Scientist: The target is a 60S ribosomal protein from the 50 kb inversion clade.

Target sequence: MVAAKKTKKTHESINNRLALVMKSGKYTLGYKTVLKSLRSSKGKLIIIANNCPPLRKSEIEYYAMLAKVGVHHYNGNNVDLGTACGKYYRVCCLSIIDPGDSDIIKTMPTEQ

Starting minibinder: DEAERRFRRRISRSEFVRRLRRFLRRRGVTVSESRAKIFYEVLMRIYVREGGEPMSESEFEELYRKYMEFQYRKAKRQ

In silico complex, binder last:
């Protein structure tokens, strides 16, 4: 169980910033609400798990490009991302509407 | 349903696959036929979501052009 040391360290940094968003900010979880946030210009940063279905991922990426919103491809699956959000369920993607006290938007590497 | 039927009449899956692969190939990027078929389904879902009312020819052409550019930009990043 030591083969994921670098991945675990990266997850911990991002996960801490996510946890602060969950505590102090505004967000939405899941495919349908992520699309809604992009089409209504409310989303500020999109995070997508590495096992998000290709059709859903492509749709999200298209709307993110139109809205000029960055997309971060999380280095973990939907179980890992769900846990990072403090949830007991899988999260395939999420949209940060208000980062609250977190610096996640300023520090997260994204594709545009 | 009717929106999907309208989309398929504007462009078939086989025609889209040929156009996308040619468009990308001319720009130095290759994509498999199976991936191109998925991108057709993505475009159809976008069309249905955006085209609650029947979309005009010029509106469809603009959507199509934006989508092709998106596919190029995404493919270049990978």
């Amino acid at each position: 169980m030591v083969a994921a040391k670098k991945t675990k360290k990266t997850h911990e940094s991002i996960n801490n910033r996510l946890a602060l968003v969950m505590k102090s900010g505004k967000y939405t979880l899941g495919y349908k609400t992520v699309l809604k946030s992009l089409r209504s210009s409310k989303g500020k940063l999109i995070i997508i798990a590495n096992n998000c279905p290709p059709l859903r991922k492509s749709e999200i990426e298209y709307y993110a490009m139109l809205a000029k919103v960055g997309v971060h491809h999380y280095n973990g699956n939907n179980v890992d991302l769900g846990t990072a959000c403090g949830k007991y369920y899988r999260v395939c993607c999420l949209s940060i509407i208000d980062p609250g006290d977190s610096d996640i938007i300023k520090t997260m590497p994204t594709e545009q | 349903d009717e929106a999907e039927r309208r989309f398929r009449r504007r462009i078939s899956r086989s025609e889209f696959v040929r156009r996308l692969r040619r468009f990308l190939r001319r720009r130095g990027v290759t994509v498999s036929e199976s991936r191109a078929k998925i991108f057709y389904e993505v475009l159809m879902r976008i069309y249905v979501r955006e085209g609650g009312e029947p979309m005009s020819e010029s509106e469809f052409e603009e959507l199509y052009r934006k989508y092709m550019e998106f596919q190029y930009r995404k493919a270049k990043r990978q």

All structures and binding outcomes here are computed predictions, not measurements.

In the first trial, what is the expected affinity change for R49Q+K66Y?

Colleague: A large decrease. Binder Arg49, on helix 3, forms a salt bridge with target Glu59, hydrogen-bonds to target Tyr31 and lies against target Arg39 and Tyr63. Binder Lys66, on helix 4, only grazes target Tyr62. The variant cannot be placed reliably on the target. Losing the charge at 49 is a plausible cause, but the substitutions aren't tested separately.

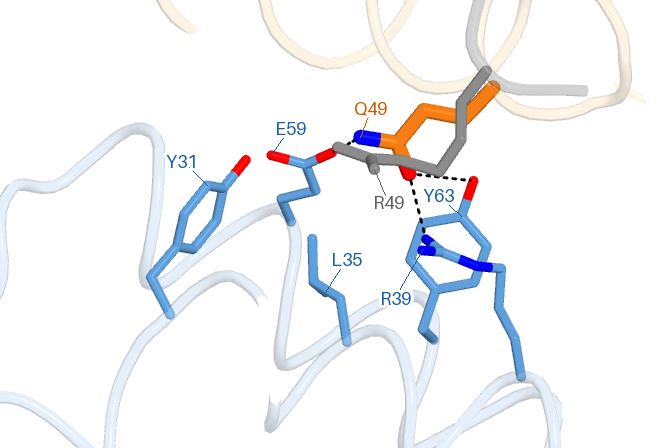
R49Q near target Tyr31, Arg39, Glu59 and Tyr63, with the old side chain gray, the new one orange and target residues blue. In every panel, a dashed line is a polar contact in that particular model; the text follows the consensus of the predictions, so the two can differ.

Scientist: If we make R49S+R77T, do we lose affinity?

Colleague: Yes, predicted affinity falls sharply. Binder Ser49 hydrogen-bonds to target Arg39 and Tyr63 but cannot replace the salt bridge. On helix 4, binder Thr77 gives up arginine's contacts with target Glu111 and the Gln112 backbone. Binder Glu50 also loses its salt bridge to target Arg39. Arg49 is again a suspect, though not isolated.

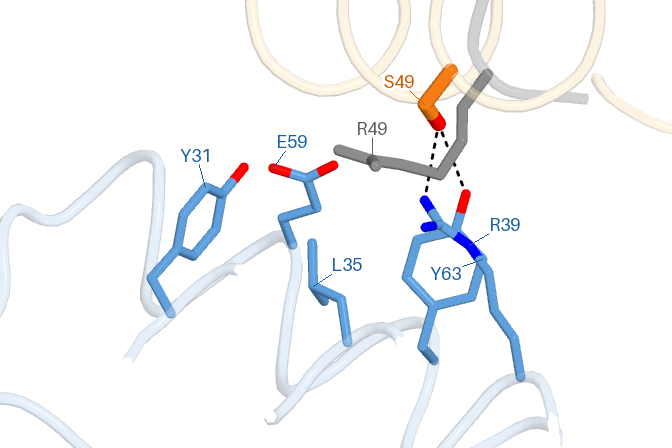
R49S beside target Tyr31, Arg39, Glu59 and Tyr63.

Scientist: Does R35Q+R77I strengthen or weaken the complex?

Colleague: It strengthens the modelled complex, making this the best design so far. Binder position 35, on helix 3, has no lasting target contact before or after. Binder Ile77 still rests against target Glu111 but loses the hydrogen bond to the target's Gln112 backbone. These contacts don't explain the gain, and neither substitution can take the credit alone.

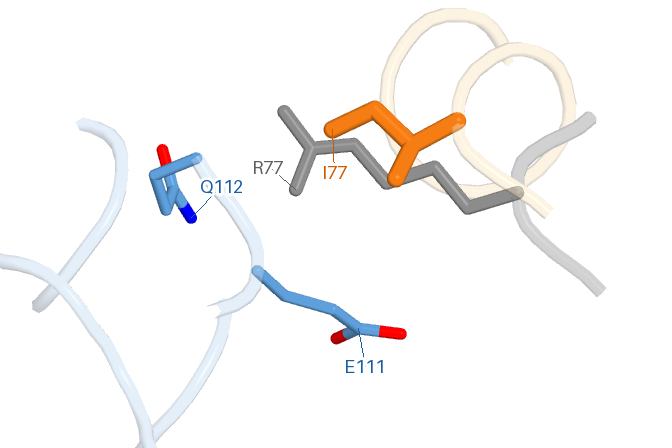
R77I beside target Glu111 and Gln112.

Scientist: Suppose K37R+I46A is added. What happens to binding?

Colleague: It is predicted to improve, and both substitutions are carried forward. Binder position 37 makes no steady contact either way. Further along helix 3, Ala46 touches target Tyr62 and Tyr63, as isoleucine does. Around it, binder Ile38 picks up target Leu55, binder Val42 trades that leucine for target Tyr62, and binder Arg49 gains a backbone hydrogen bond with target Arg39, although binder Arg45 stops packing against target Glu59. A smaller side chain may let the helix settle differently, but K37R could also contribute.

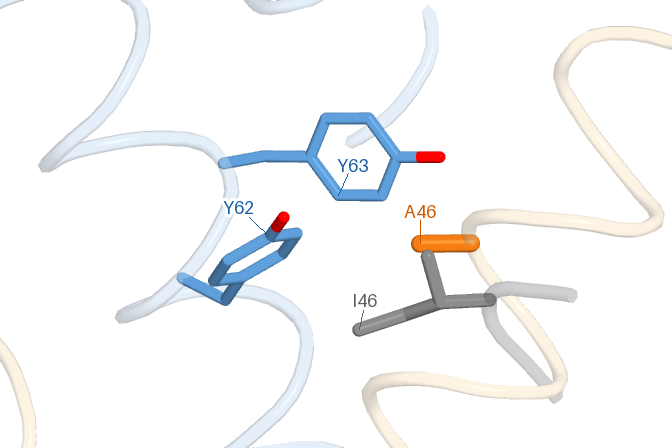
I46A beside target Tyr62 and Tyr63.

Scientist: Rank F39V+F70G against the best design so far: which binds more strongly?

Colleague: The best design so far, by a wide predicted margin. Binder Phe39 only brushes target Ser58, whereas binder Phe70, on helix 4, covers target Glu61, Tyr62 and Met65. No dependable bound arrangement emerges for the variant. Glycine removes that aromatic surface and tends to destabilize helices, which could explain the loss, though F39V may share the blame.

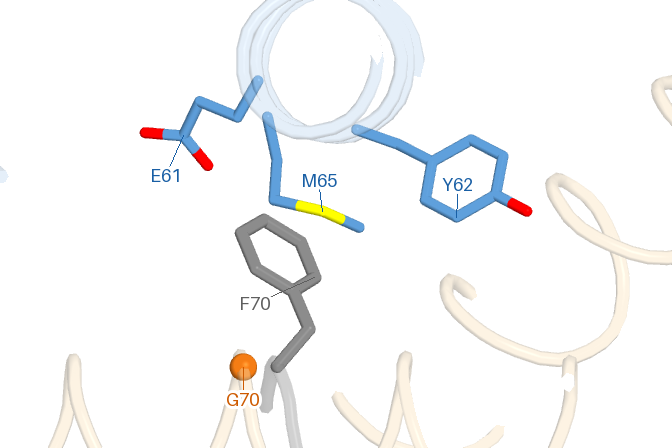
F70G, laid onto the earlier design's pose, near target Glu61, Tyr62 and Met65.

Scientist: Is A46M worth pursuing for binding?

Colleague: No, it is predicted to bind far worse. Binder Met46 still meets target Tyr62 and Tyr63, and binder Arg45 regains its packing against target Glu59, but binder Arg49 no longer lies against target Tyr63. I infer that the longer side chain disturbs its neighbours' fit in a place where alanine's methyl group is enough.

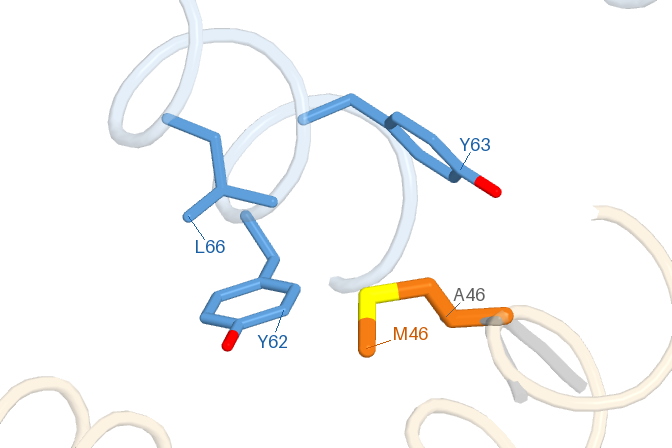
A46M beside target Tyr62, Tyr63 and Leu66.

Scientist: What affinity change is expected for Y67S+I77A?

Colleague: A steep drop. On helix 4, binder Tyr67 leans against target Tyr62, while binder Ile77 by now only skims target Gln112. The variant's position on the target is uncertain, so its contacts can't be read. Serine is probably too small to replace the contact between aromatic rings, but this trial doesn't separate the substitutions.

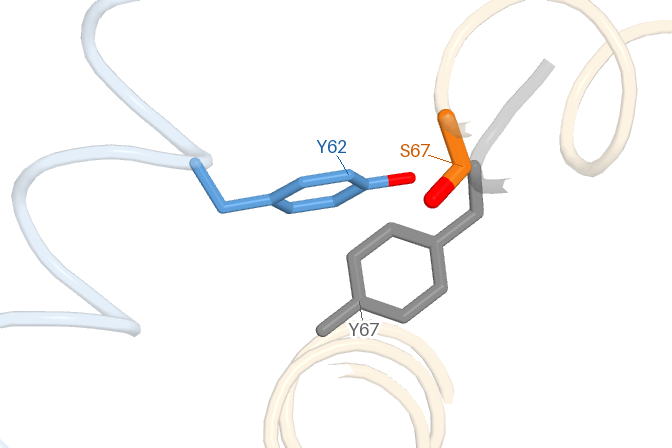
Y67S beside target Tyr62.

Scientist: If we make A46L, do we lose affinity?

Colleague: Yes, computed affinity falls a long way. Binder Leu46 keeps contact with target Tyr62 and Tyr63, but binder Glu50 loses its salt bridge to target Arg39 and its hydrogen bond to target Tyr63. Binder Val42 slips from target Tyr62 back to Leu55, and binder Arg45 gains a hydrogen bond to target Tyr31. As with methionine, extra bulk seems to come at the neighbours' expense.

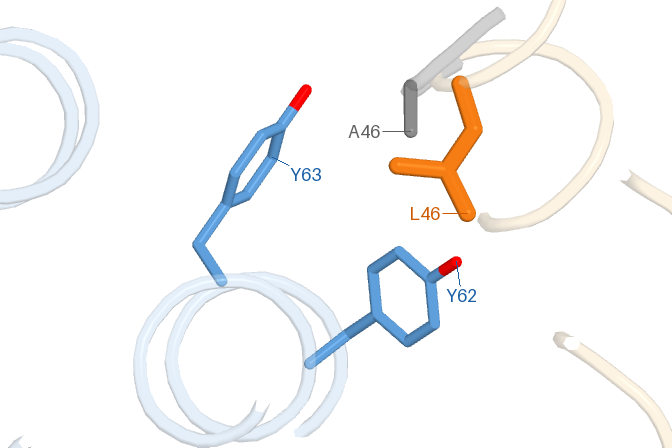
A46L beside target Tyr62 and Tyr63.

Scientist: Does E41F strengthen or weaken the complex?

Colleague: It greatly weakens the predicted complex. Binder Glu41, on helix 3, sits against target Leu55. Phenylalanine might seem a natural partner for leucine, yet it hardly makes contact. Binder Arg49 also loses its hydrogen bond to target Tyr63, while binder Arg45 gains one to target Tyr31. The rigid ring may be unable to lie where flexible glutamate does.

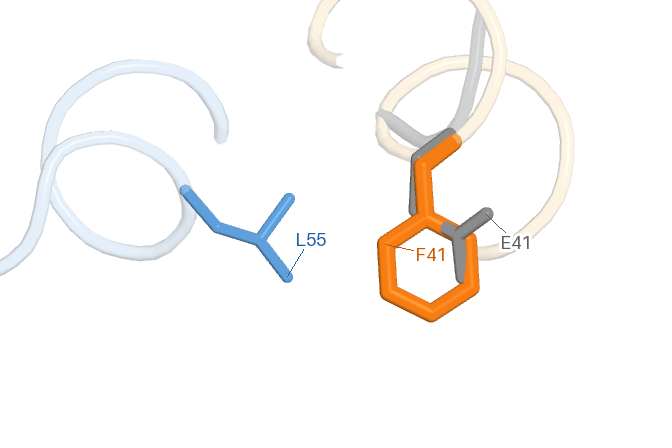
E41F beside target Leu55.

Scientist: Suppose V42Q is introduced. What happens to binding?

Colleague: It is expected to weaken severely. Binder Val42, on helix 3, nestles among Ser58, Glu59 and Tyr62 of a target helix. With glutamine, no convincing docked structure appears. A longer, polar side chain probably fits this close-packed spot poorly, since burying an amide is costly without hydrogen-bond partners.

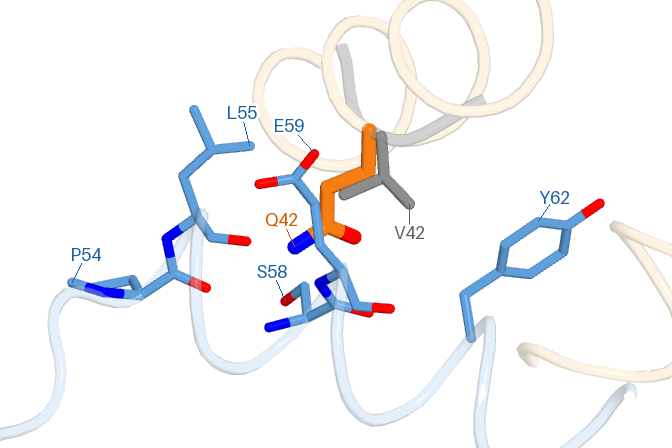
V42Q, laid onto the earlier design's pose, near target Leu55, Ser58, Glu59 and Tyr62.

Scientist: Which binds more strongly, F70Y or the best design so far?

Colleague: The variant is predicted to be stronger, and it becomes the best design so far. Binder Tyr70 keeps the ring against target Tyr62 and Met65 but no longer packs against target Glu61. The added hydroxyl may suit a partly exposed position, though no new hydrogen bond to the target appears, and the contacts leave the gain unexplained.

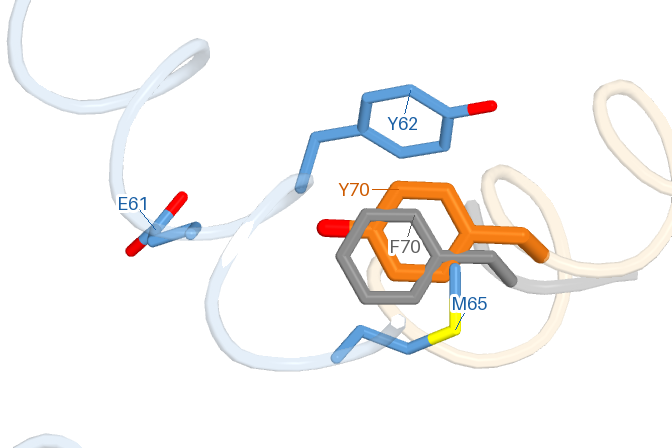
F70Y beside target Glu61, Tyr62 and Met65.

Scientist: Is A46V+R49I worth pursuing?

Colleague: No, its modelled binding is much worse. Binder Val46 keeps alanine's partners, target Tyr62 and Tyr63. Binder Ile49 retains only packing against target Arg39, losing the backbone hydrogen bond there, the salt bridge to target Glu59 and all contact with target Tyr63. Binder Val42 also leaves target Tyr62. A hydrocarbon side chain cannot reproduce arginine's polar network, which likely matters, though valine's bulk may contribute.

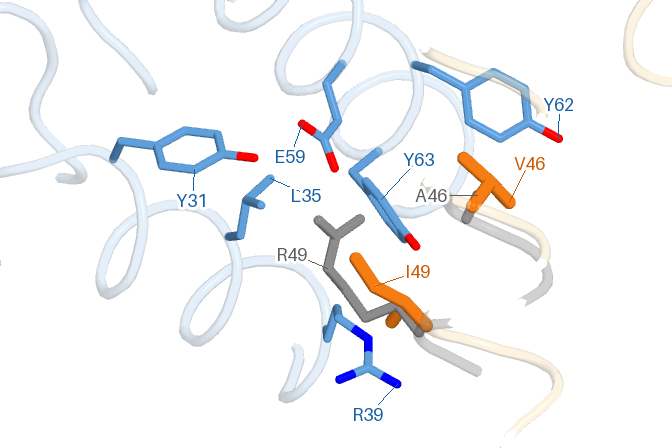
A46V+R49I beside target Arg39, Glu59, Tyr62 and Tyr63.

Scientist: What is the expected affinity change for Y70F+K74I?

Colleague: A large decrease. Binder Phe70 recovers its contact with target Glu61, but this reverses a favorable substitution. On the same helix, binder Lys74 forms salt bridges with target Glu61 and Glu111, whereas isoleucine scarcely reaches the latter. Removing a positive charge from between those acidic residues probably adds to the cost.

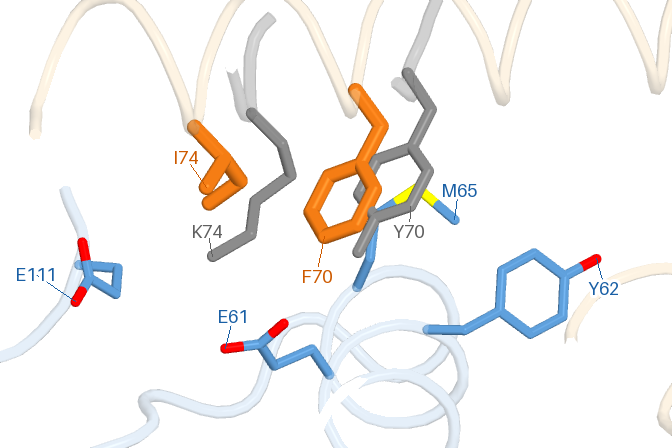
Y70F+K74I beside target Glu61, Tyr62, Met65 and Glu111.

Scientist: If we make I38Y+L43I, do we lose affinity?

Colleague: Yes, the predicted loss is large. On helix 3, binder Ile38 rests on target Pro54 and Leu55, and binder Leu43 has only glancing contact with target Tyr62. The variant has no trustworthy placement. Tyrosine may be too large for that nonpolar patch, or beta-branched isoleucine at 43 may upset the binder's own packing. This trial can't distinguish the two.

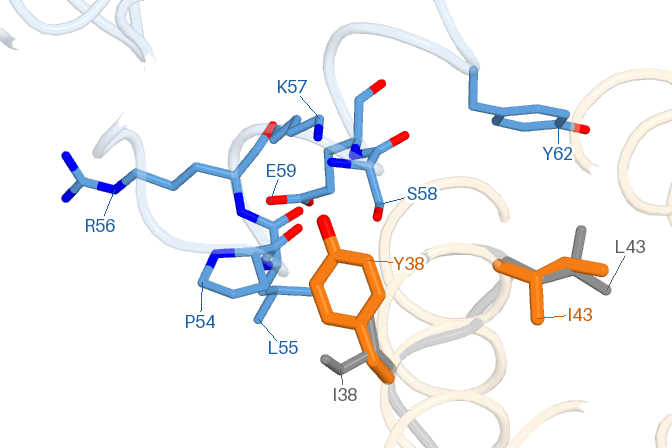
I38Y+L43I, laid onto the earlier design's pose, near target Pro54, Leu55, Ser58 and Tyr62.

Scientist: Does K74L strengthen or weaken the complex?

Colleague: It weakens the modelled complex substantially. Binder Leu74 touches target Glu111, but lysine's salt bridges to target Glu61 and Glu111 are gone, and binder Ala46 loses contact with target Tyr63. Position 74 changes alone here, giving better grounds to infer that this acidic patch needs a positive partner.

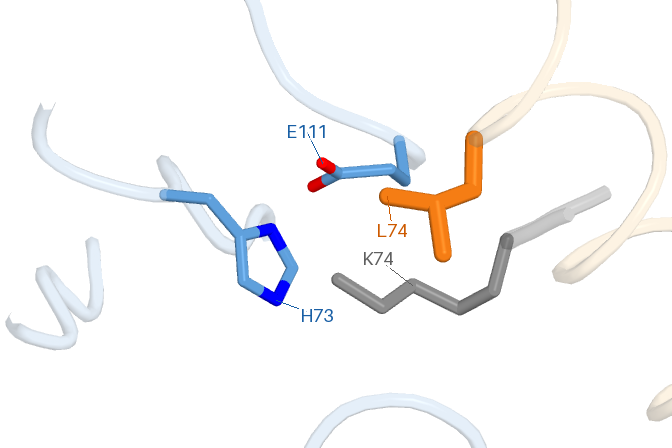
K74L, with the old binder laid onto the new pose, near target His73 and Glu111.

Scientist: Suppose A46M is introduced now that the binder carries Tyr70. What happens?

Colleague: Predicted binding again weakens greatly. Methionine touches target Tyr62 and Tyr63 just as alanine does, and nothing else shows a change, so the contacts don't account for the loss this time. Still, methionine is disfavored with either aromatic residue at binder position 70.

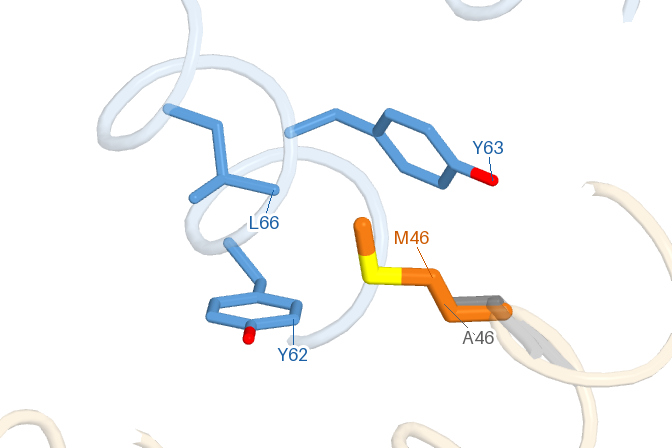
A46M beside target Tyr62, Tyr63 and Leu66.

Scientist: Rank R45I+R49V against the best design so far.

Colleague: The best design so far is predicted to bind much more strongly. Binder Arg45 and Arg49, a helical turn apart, both form salt bridges with target Glu59. The former also lies along target Leu55, and the latter engages target Arg39 and Tyr63. The variant finds no well-defined binding position, plausibly because target Glu59 loses its positive partners, although each substitution's share is unknown.

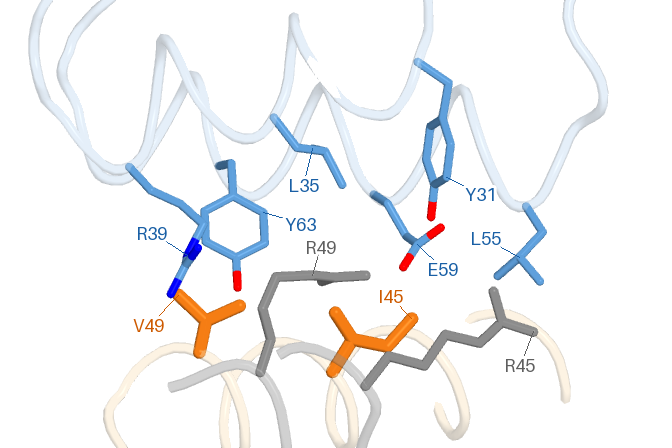
R45I+R49V, laid onto the earlier design's pose, near target Arg39, Leu55, Glu59 and Tyr63.

Scientist: Is A46Y+E50Y worth pursuing for binding?

Colleague: No, it is predicted to bind worse. Binder Tyr46 reaches target Leu66 as well as Tyr62 and Tyr63. Binder Tyr50 makes no lasting contact, giving up glutamate's links to target Arg39 and Tyr63, and binder Arg49 loses its hydrogen bonds to those same residues. The decline is milder than with methionine or leucine at 46, so size alone can't explain that position. The added packing may partly compensate.

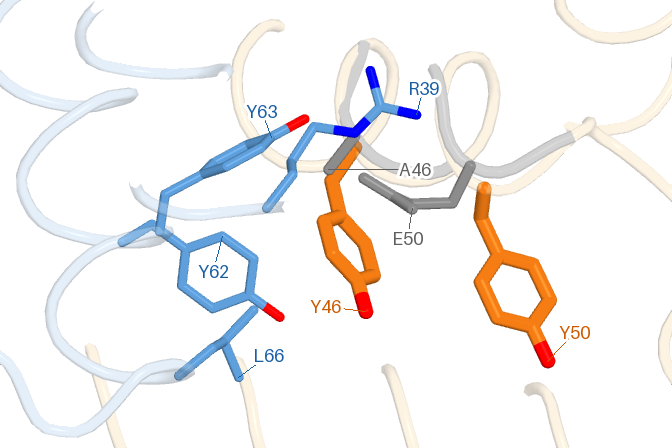
A46Y+E50Y beside target Arg39, Tyr62, Tyr63 and Leu66.

Scientist: What affinity change is expected for E50K?

Colleague: A large fall. Binder Glu50, on helix 3, pairs with target Arg39 and hydrogen-bonds to target Tyr63, while lysine holds neither. Binder Arg49 also loses its packing against both and its hydrogen bond to the tyrosine. A positive charge facing the target's arginine probably repels it and unsettles the surrounding network.

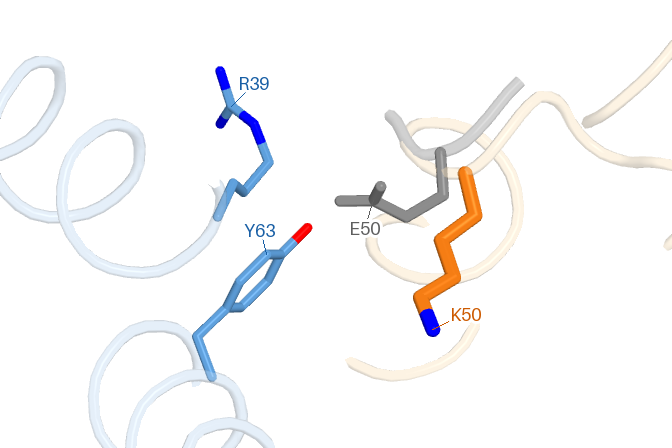
E50K beside target Arg39 and Tyr63.

Scientist: Which design is best overall?

Colleague: The one carrying R35Q+K37R+I46A+F70Y+R77I. It is predicted to bind far better than the starting design, and its interface is modelled with confidence.

Final sequence: DEAERRFRRRISRSEFVRRLRRFLRRRGVTVSESQARIFYEVLMRAYVREGGEPMSESEFEELYRKYMEYQYRKAKIQ

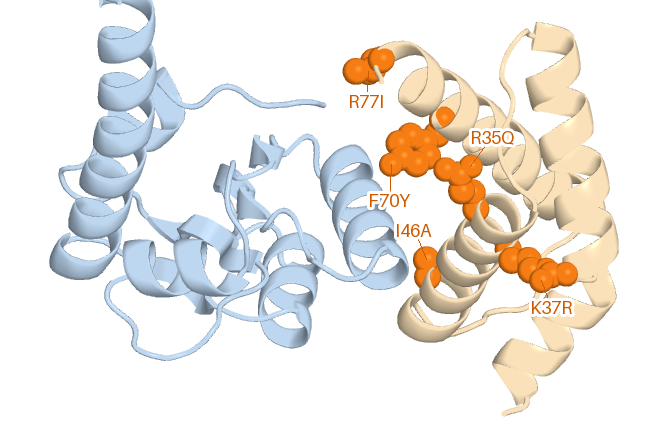
The whole final complex, with the target pale blue, the binder pale orange and side chains that differ from the start as orange spheres.

Scientist: What does this target want from a binder?

Colleague: The predictions favor close packing along the target's surface from Pro54 to Met65, supported by matched charges. On binder helix 3, that means aliphatic Ile38 against target Pro54 and Leu55, compact Val42 against target Ser58, Glu59 and Tyr62, and small Ala46 against target Tyr62 and Tyr63. On binder helix 4, they favor aromatic rings at 67 and 70 around target Tyr62, with tyrosine preferred to phenylalanine at 70.

The favored charges are binder Arg45 and Arg49 facing target Glu59, binder Glu50 facing target Arg39, and binder Lys74 between target Glu61 and Glu111. Support for binder positions 38, 45, 49 and 67 is less direct, since they change only in pairs.

In the binder, the predictions argue against methionine or leucine at 46, glutamine at 42, phenylalanine at 41, a reversed charge at 50, and trading salt bridges for hydrophobic side chains.